# uS15 nanobody page: swaps on the binder, round by round

The target is the small ribosomal subunit protein uS15 from *Mycoplasmoides gallisepticum*.

Target sequence: MALSKDKKTEIIKKFQKNDADVGSVFVQVAVLTEEIKLLTEHLLKNKKDFISKRGLYTKVSKRKNLLNYLKQNDLNAYRNLISELELRHS

Starting nanobody, numbered sequentially along the chain shown: QVQLQESGGGLVQAGGSLRLSCAASGSISSFFFVGWYRQAPGKQRELVAVIVYLIHNAADSVKGRFTISRDNAKNTVYLQMDSLRPEDTAVYYCNADKFPGGDTEYWGQGTQVTVSS

Predicted complex (target, then binder):
Amino acid sequence: MALSKDKKTEIIKKFQKNDADVGSVFVQVAVLTEEIKLLTEHLLKNKKDFISKRGLYTKVSKRKNLLNYLKQNDLNAYRNLISELELRHS
Amino acid sequence: QVQLQESGGGLVQAGGSLRLSCAASGSISSFFFVGWYRQAPGKQRELVAVIVYLIHNAADSVKGRFTISRDNAKNTVYLQMDSLRPEDTAVYYCNADKFPGGDTEYWGQGTQVTVSS
């Protein structure tokens, strides 16, 4: 499932930072979150896609690093992003 | 080496509930991928629910009925199975993968779930 341009724009609009590094982190985490969701749905539908599992790990690791960066540099942005992306259950 | 131990399987009437547990010998945070698979007689093993870091998902056939969760304090992953149906009868396997490379994927021995109509 591809991420819509309207949804991307909505997320960026809700989360605005004057620091370009923080803003880029927000977008990268949002895109990675949607990509991870799509890969898990693919795995649940297809029994033998080991390539998706490797790609999944790479995206999870990258997102984790970006989230740690955001948490260290702007805790409020981190909390807002986690809430907006619903990372708790899905 | 990580060891996975499933428990909680058994015989249950249709419409009933079971909670499967998978205890890991190491920290649950070291697992990027934790999943429950099942294999019914004569069928291929299928993934039914997964946790990937902060994302939880389940197969369409069990969405709304099965919930995967974890308890970091207990190093345990759960599969709460509600509204069980005879077609859910299978051996359920816990699977965990710490990181890709082929040598960090672990499986439990399986626990039988039998749903009588």

The structures and the changes in binding on this page were all computed; none was measured.

## D97E

The predicted binding call for D97E against the target was no change. D97 sits in CDR3, where it packed on the target's K53 and formed a salt bridge with it. E97 kept the salt bridge but lost the closer packing. Both side chains are acidic, so the charge facing the lysine survived, which probably explains the near tie. The swap was not carried forward, and the starting design stayed the parent sequence.

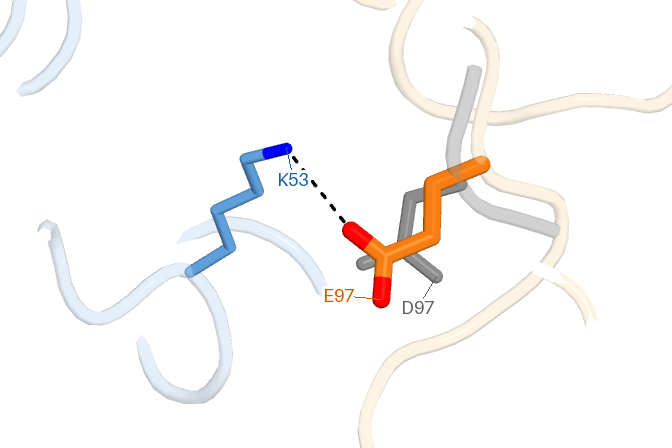
Close-up of D97E beside the target's K53, with the old side chain in gray, the new one in orange and the target's residue in blue. These views use one predicted model apiece and draw its polar contacts as dashes; the text follows the consensus of the predictions, so the two can differ.

## L54P, A59T and F99V

The way I see it, L54P, A59T and F99V together were a predicted loss for binding, of plain size. L54, in CDR2, had only grazed the target around R63 and L87 to S90, and P54 did little more. T59 still packed on L44 and added T40, while V99 in CDR3 held on to Y57. The losses fell on neighbors in CDR2: V52 let go of T40, Y53 of V60 and I55 of I36. That may be why the variant fell behind, though the round can't say which swap was responsible. The parent sequence was unchanged.

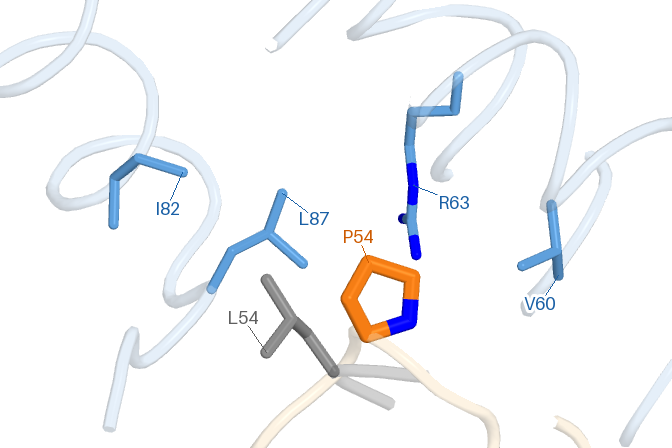
Close-up of L54P with the target's V60, R63, I82 and L87.

## F33T, Y53G and D97E

Our model suggested that F33T, Y53G and D97E together hindered recognition of the target, and by a large margin. In the parent, F33 in CDR1 packed on K53, Y53 in CDR2 packed on V60 and K64, and D97 paired with K53. The variant could not be placed on the target with any confidence, so there are no new contacts to read. D97E alone had ranked level, which points toward the other two swaps. Both replaced a large aromatic ring with something much smaller, a likely cause. None of the three was kept.

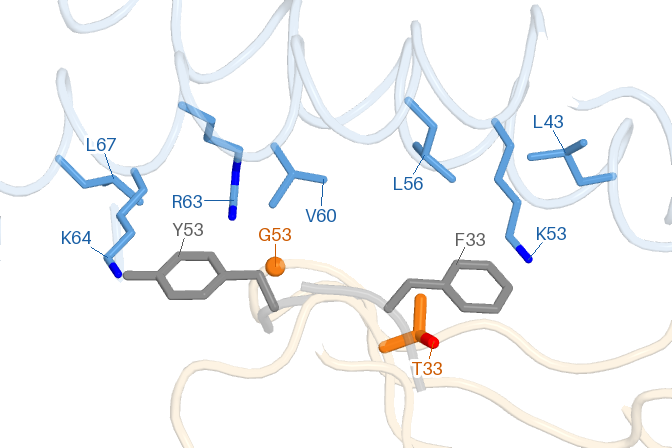
Close-up of Y53G and F33T with the target's L43, K53, L56, V60, R63, K64 and L67.

## N57F and D97G

Per the model, N57F and D97G together probably impaired recognition of the target, and severely. N57, in CDR2, had a hydrogen bond to T40 and packed on L44, while D97 made its salt bridge with K53. The prediction gave no dependable position for the variant. D97G removed the acid that faced the lysine, and N57F put a bulky ring in place of a small polar side chain. Either could have done the damage, and this round does not separate them. The parent sequence stayed as it was.

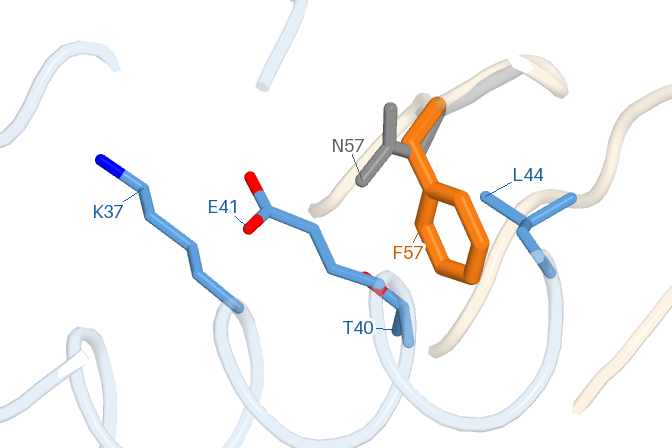
Close-up of N57F, laid onto the earlier design's pose, with the target's K37, T40, E41 and L44.

## Y53D and G101D

The predicted binding call for Y53D with G101D against the target was a gain. Y53 had packed on V60 and K64. D53 still packed on V60, gave up K64 and formed a salt bridge with R63. G101, in CDR3, had made no steady contact, whereas D101 formed a salt bridge with R54. Two new acids, each paired with an arginine on the target, are the likely reason, but their shares can't be told apart. Both swaps were carried forward into a new parent sequence.

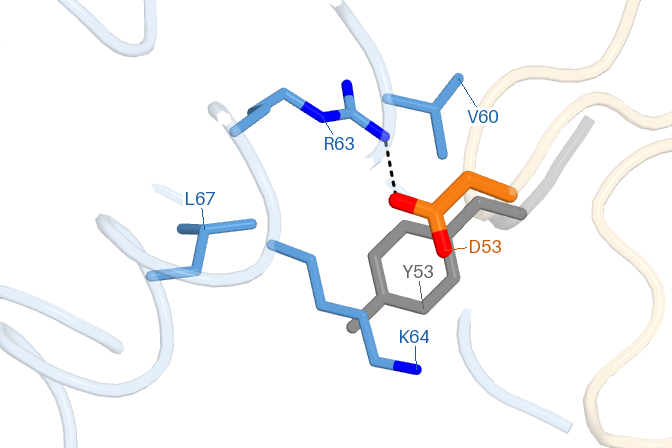
Close-up of Y53D with the target's V60, R63, K64 and L67.

## F32M, F33H and F99Y

The way I see it, F32M, F33H and F99Y together were a large predicted loss for binding. F32 in CDR1 packed on K53, L56 and Y57, its neighbor F33 packed on K53, and F99 in CDR3 packed on Y57. With all three changed, the model no longer settled on a trustworthy arrangement. M32 and H33 each took away a phenylalanine from the CDR1 contact, while Y99 stayed aromatic, so I would suspect the CDR1 pair first. That is only an inference, as no swap was tried alone here. The parent sequence kept its phenylalanines.

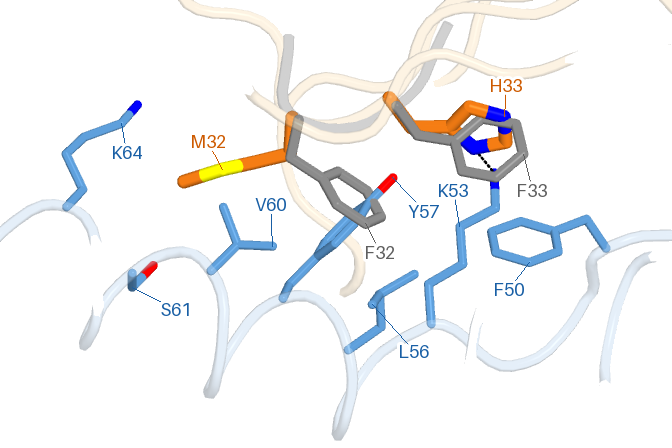
Close-up of F32M and F33H with the target's F50, K53, L56, Y57, V60, S61 and K64.

## D53I and H56D

Our model suggested that D53I and H56D together strongly hindered recognition of the target. D53 had packed on V60 and formed a salt bridge with R63, while H56, also in CDR2, had no steady contact in this parent. The variant's position came out too uncertain to interpret. I53 cannot pair with R63, so the lost charge is a reasonable suspect. H56D added an acid nearby, and its effect remains unknown. Neither swap was kept.

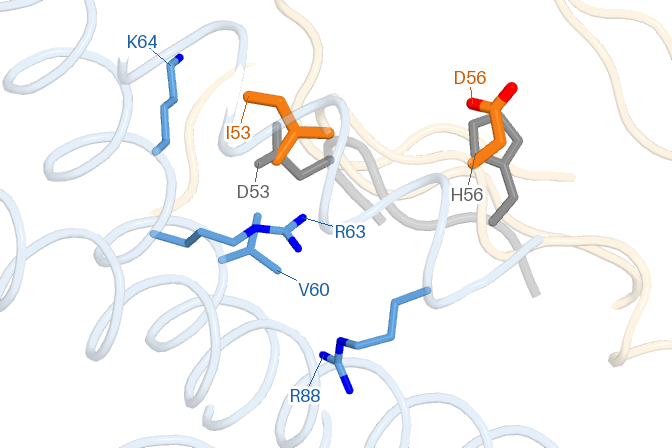
Close-up of D53I and H56D with the target's V60, R63, K64 and R88.

## D53Y, L54I and I55Q

Per the model, D53Y, L54I and I55Q together probably impaired recognition of the target, again by a wide margin. In the parent, D53 paired with R63, L54 packed on H89, and I55 packed on T33, I36 and K37. No reliable placement emerged for the variant. D53Y brought back the starting residue, which the starting design had carried with a well-defined interface, so losing that acid seems unlikely to account for everything. The contacts don't show whether I54 or Q55 made up the rest. The parent sequence held.

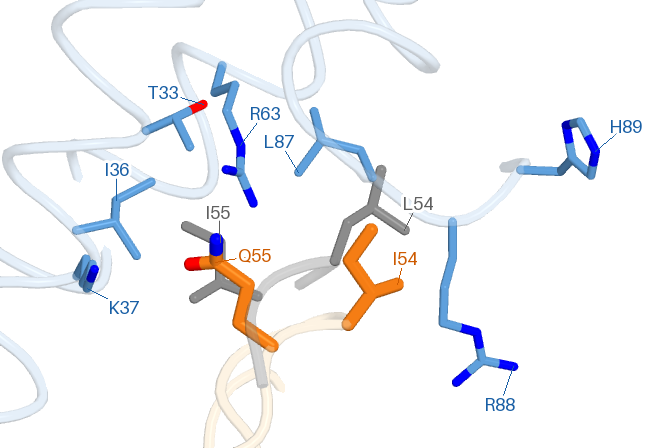
Close-up of I55Q and L54I with the target's T33, I36, K37, R63, L87, R88 and H89.

## F33A

The predicted binding call for F33A against the target was a loss, and a large one. This round tested the position alone. F33 had packed on K53, and once it became alanine the model could not dock the binder confidently. Alanine has neither the size nor the aromatic ring of phenylalanine, so the likely reading is that CDR1 needs that bulk here. F33 stayed in the parent sequence.

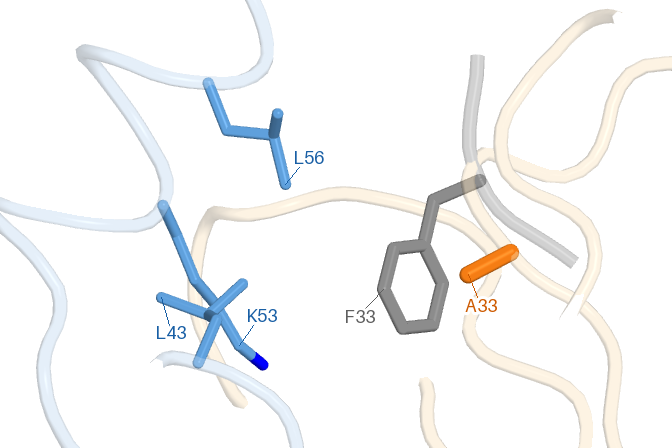
Close-up of F33A with the target's L43, K53 and L56.

## L54D, I55A and D97E

The way I see it, L54D, I55A and D97E together were a predicted gain for binding. L54 had packed on H89, whereas D54 formed a salt bridge with R63 and packed on L87. A55 gave up T33 but kept I36 and K37 and added T40. E97 preserved the salt bridge with K53. There were costs elsewhere: N57 lost its hydrogen bond to T40, and E105 lost its salt bridge with K53. The new acid beside R63 is the likeliest source of the gain, though the round doesn't isolate it. All three swaps entered the new parent sequence.

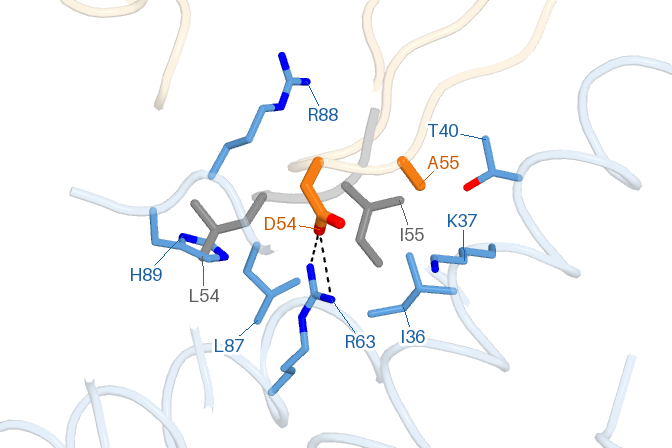
Close-up of I55A and L54D with the target's I36, K37, T40, R63, L87, R88 and H89.

## D53Q and D54N

Our model suggested that D53Q and D54N together hindered recognition of the target by a large margin. Both aspartates had formed salt bridges with R63; D53 also packed on V60 and hydrogen-bonded to H89, and D54 packed on L87. The variant had no pose worth trusting. Glutamine and asparagine are polar but uncharged, so the loss of negative charge facing R63 is the probable cause. Which acid matters more was not resolved. Both stayed in the parent sequence.

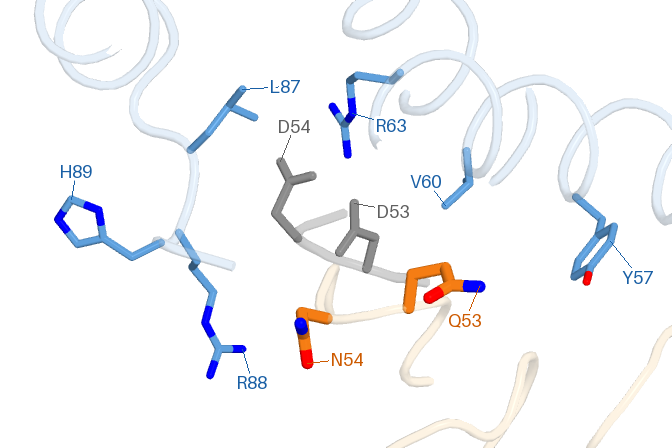
Close-up of D53Q and D54N with the target's Y57, V60, R63, L87, R88 and H89.

## F33W, D54G and A58P

Per the model, F33W, D54G and A58P together probably impaired recognition of the target, to a plain rather than drastic degree. W33 reached more of the target than F33 had, packing on L43 and L56 as well as K53. G54, however, lost both the salt bridge with R63 and the packing on L87. P58, in CDR2, grazed L44 just as A58 had. Losing the acid at 54 probably outweighed the wider aromatic contact, but the three swaps were tested only together. None was carried forward.

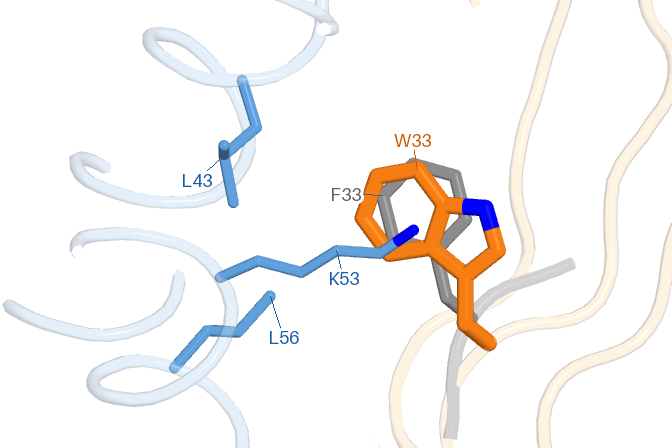
Close-up of F33W with the target's L43, K53 and L56.

## F32Y and A58I

The predicted binding call for F32Y with A58I against the target was a loss, and a large one. F32 had packed on K53, L56 and Y57, but Y32 kept only Y57. I58 still just grazed L44. Elsewhere, D54 swapped its salt bridge with R63 for packing on R88, while D53 gained a salt bridge with K64. The weaker CDR1 contact and the lost R63 pairing fit the drop, but neither swap can be blamed alone. The parent sequence stayed put.

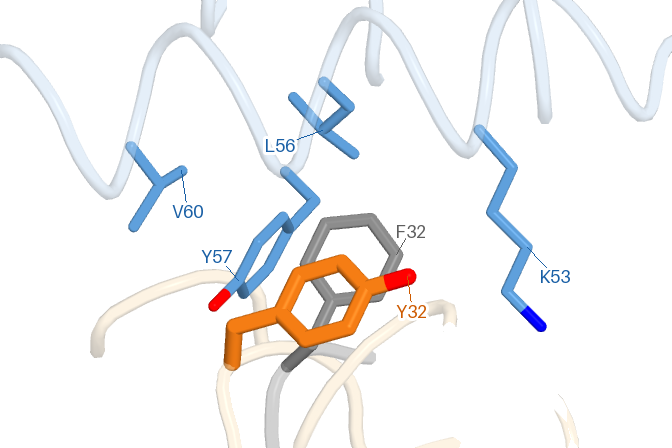
Close-up of F32Y with the target's K53, L56, Y57 and V60.

## H56A

The way I see it, H56A was a predicted non-event for binding. H56 had no steady contact with the target in this parent, and neither did A56. The one difference nearby was that N57 picked up packing on E41. Removing a side chain that was doing little would be expected to cost little. The near tie left H56 in the parent sequence.

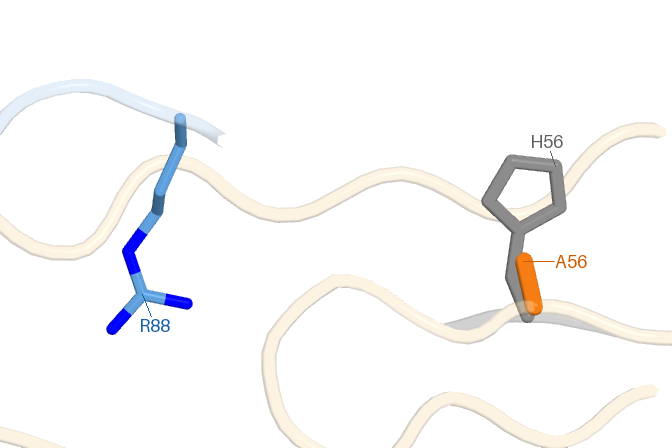
Close-up of H56A with the target's R88.

## N57A

Our model suggested that N57A enhanced recognition of the target. It was the only swap in the round, so the gain belongs to it. N57 had already lost its hydrogen bond to T40 in this parent and only packed on L44. A57 kept L44 and added E41. A small nonpolar side chain probably suits the spot beside that leucine better than a polar one with no hydrogen-bond partner. N57A was carried forward into a new parent sequence.

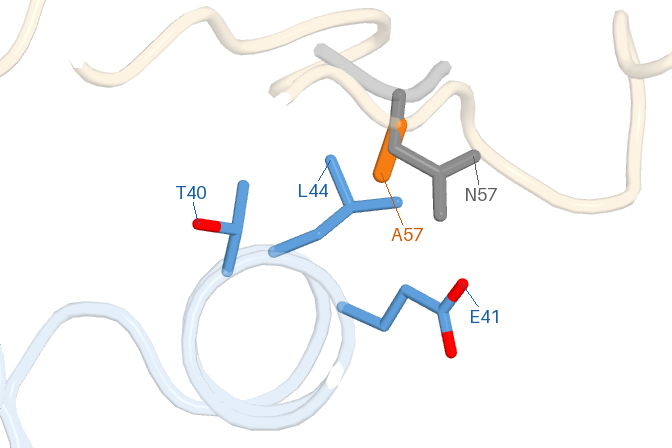
Close-up of N57A with the target's T40, E41 and L44.

## A55S and H56R

Per the model, A55S and H56R together probably left recognition of the target intact. A55 had packed on I36, K37 and T40. S55 kept T40, adding a hydrogen bond to it, but dropped the other two. R56 brushed T40 much as H56 had. The new hydrogen bond may have offset the lost packing. With the ranking about level, neither swap was kept.

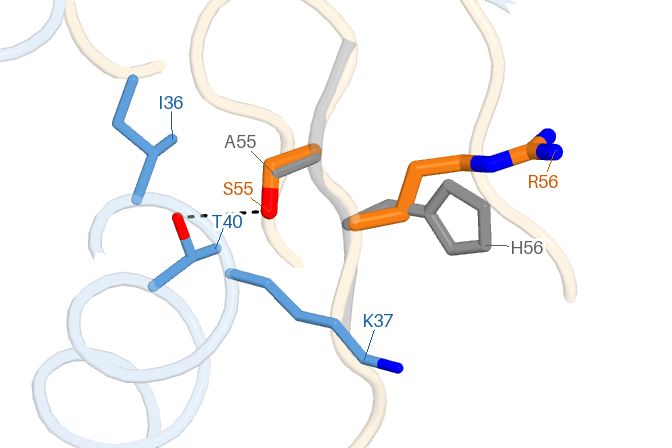
Close-up of A55S and H56R with the target's I36, K37 and T40.

## K98L and F99G

The predicted binding call for K98L with F99G against the target was no change. K98, in CDR3, had only skimmed Y57, and L98 did the same. F99 had packed on Y57, while G99 scarcely reached it. D101 regained its salt bridge with R54, and D54 lost its packing on L87. The regained charge pair may have balanced the lost contacts. The parent sequence kept K98 and F99.

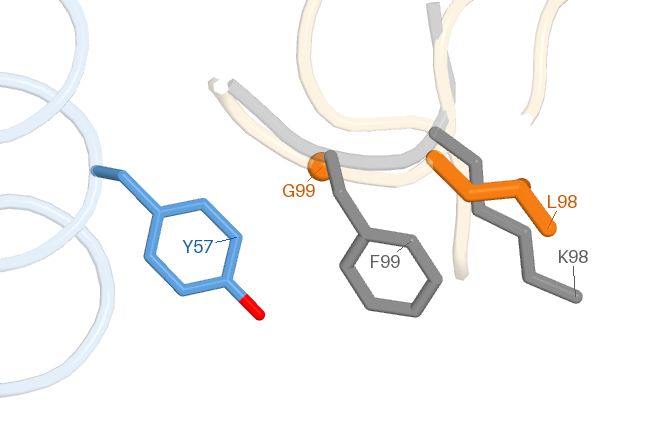
Close-up of F99G and K98L with the target's Y57.

## H56S and F99G

The way I see it, H56S and F99G together were a predicted non-event for binding. S56 touched T40 as lightly as H56 had, and G99 again gave up most of the contact with Y57. A57 added packing on T40, D101 paired with R54, and D54 let go of L87. These small trades probably cancelled out. Neither swap entered the parent sequence.

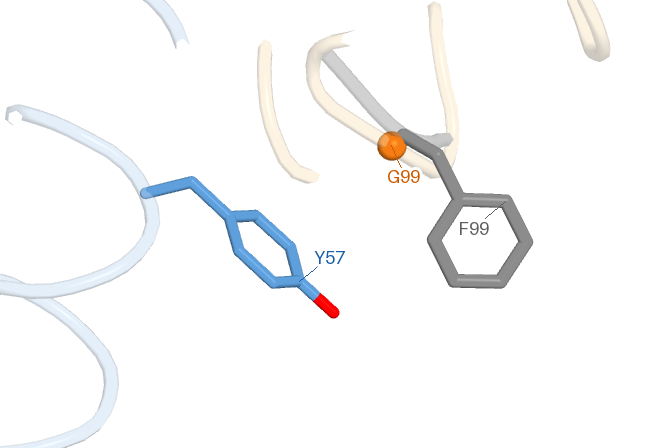
Close-up of F99G with the target's Y57.

## H56T and F99S

Our model suggested that H56T and F99S together did not affect recognition of the target. T56 still only brushed T40, and S99 lost Y57 altogether. F33 also let go of K47, while A57 gained T40 and D101 again paired with R54. As far as the contacts show, those gains may have made up for the missing ring at 99. The parent sequence was left as it stood.

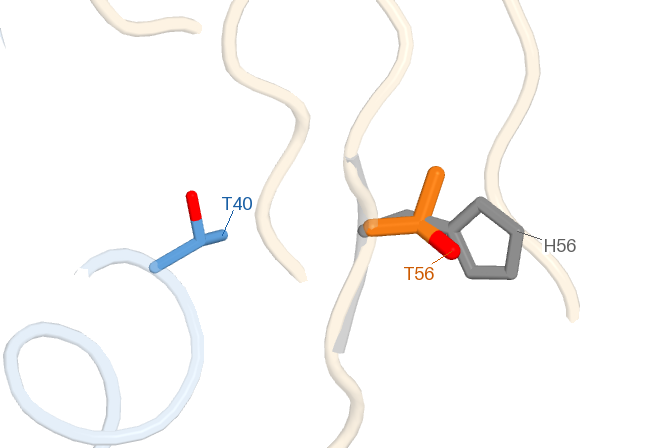
Close-up of H56T with the target's T40.

## The best design

The best design was the parent sequence set by N57A. It carries Y53D, L54D, I55A, N57A, D97E and G101D, and it was predicted to bind far better than the start. Its modelled interface is only moderately confident.

Final sequence: QVQLQESGGGLVQAGGSLRLSCAASGSISSFFFVGWYRQAPGKQRELVAVIVDDAHAAADSVKGRFTISRDNAKNTVYLQMDSLRPEDTAVYYCNAEKFPDGDTEYWGQGTQVTVSS

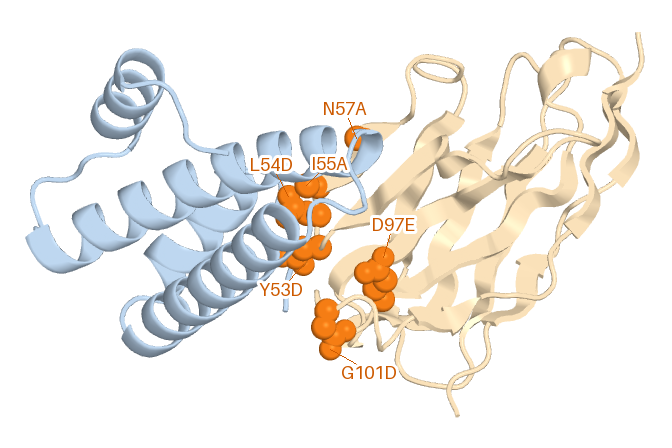
The whole final complex, with the target in pale blue, the binder in pale orange and the side chains that differ from the start as orange spheres.

## What this target wants from a binder

The predictions favor acids in CDR2 facing the target's R63. D53 and D54 both pair with it in the final model, and every round that removed either one ranked lower, though always alongside other swaps. Position 97 in CDR3 favors an acid too: aspartate and glutamate ranked level when compared directly, both facing K53. Glycine there came with a large loss, but N57F was in the same round. D101 arrived with a gain, yet its salt bridge with R54 comes and goes between models, so its value is less certain.

In CDR1, the predictions favor phenylalanine at 33, where alanine alone was very costly. Tryptophan kept the contact, but only in a losing combination. F32 is best left alone as well, since methionine and tyrosine both appeared in rounds with large losses.

Small side chains suit the part of CDR2 that meets I36, K37, T40 and L44. Alanine at 57 was a gain by itself, and at 55 alanine and serine looked interchangeable. Bulky phenylalanine at 57 and glutamine at 55 appeared only in rounds that failed badly, so both are poor bets, if unproven ones.

Positions 56 and 99 look more forgiving. Alanine at 56 changed little, as did arginine, serine and threonine in combination, while glycine or serine at 99 was tolerated despite losing Y57. The main things to avoid are stripping the acids that face the target's basic residues and shrinking F33.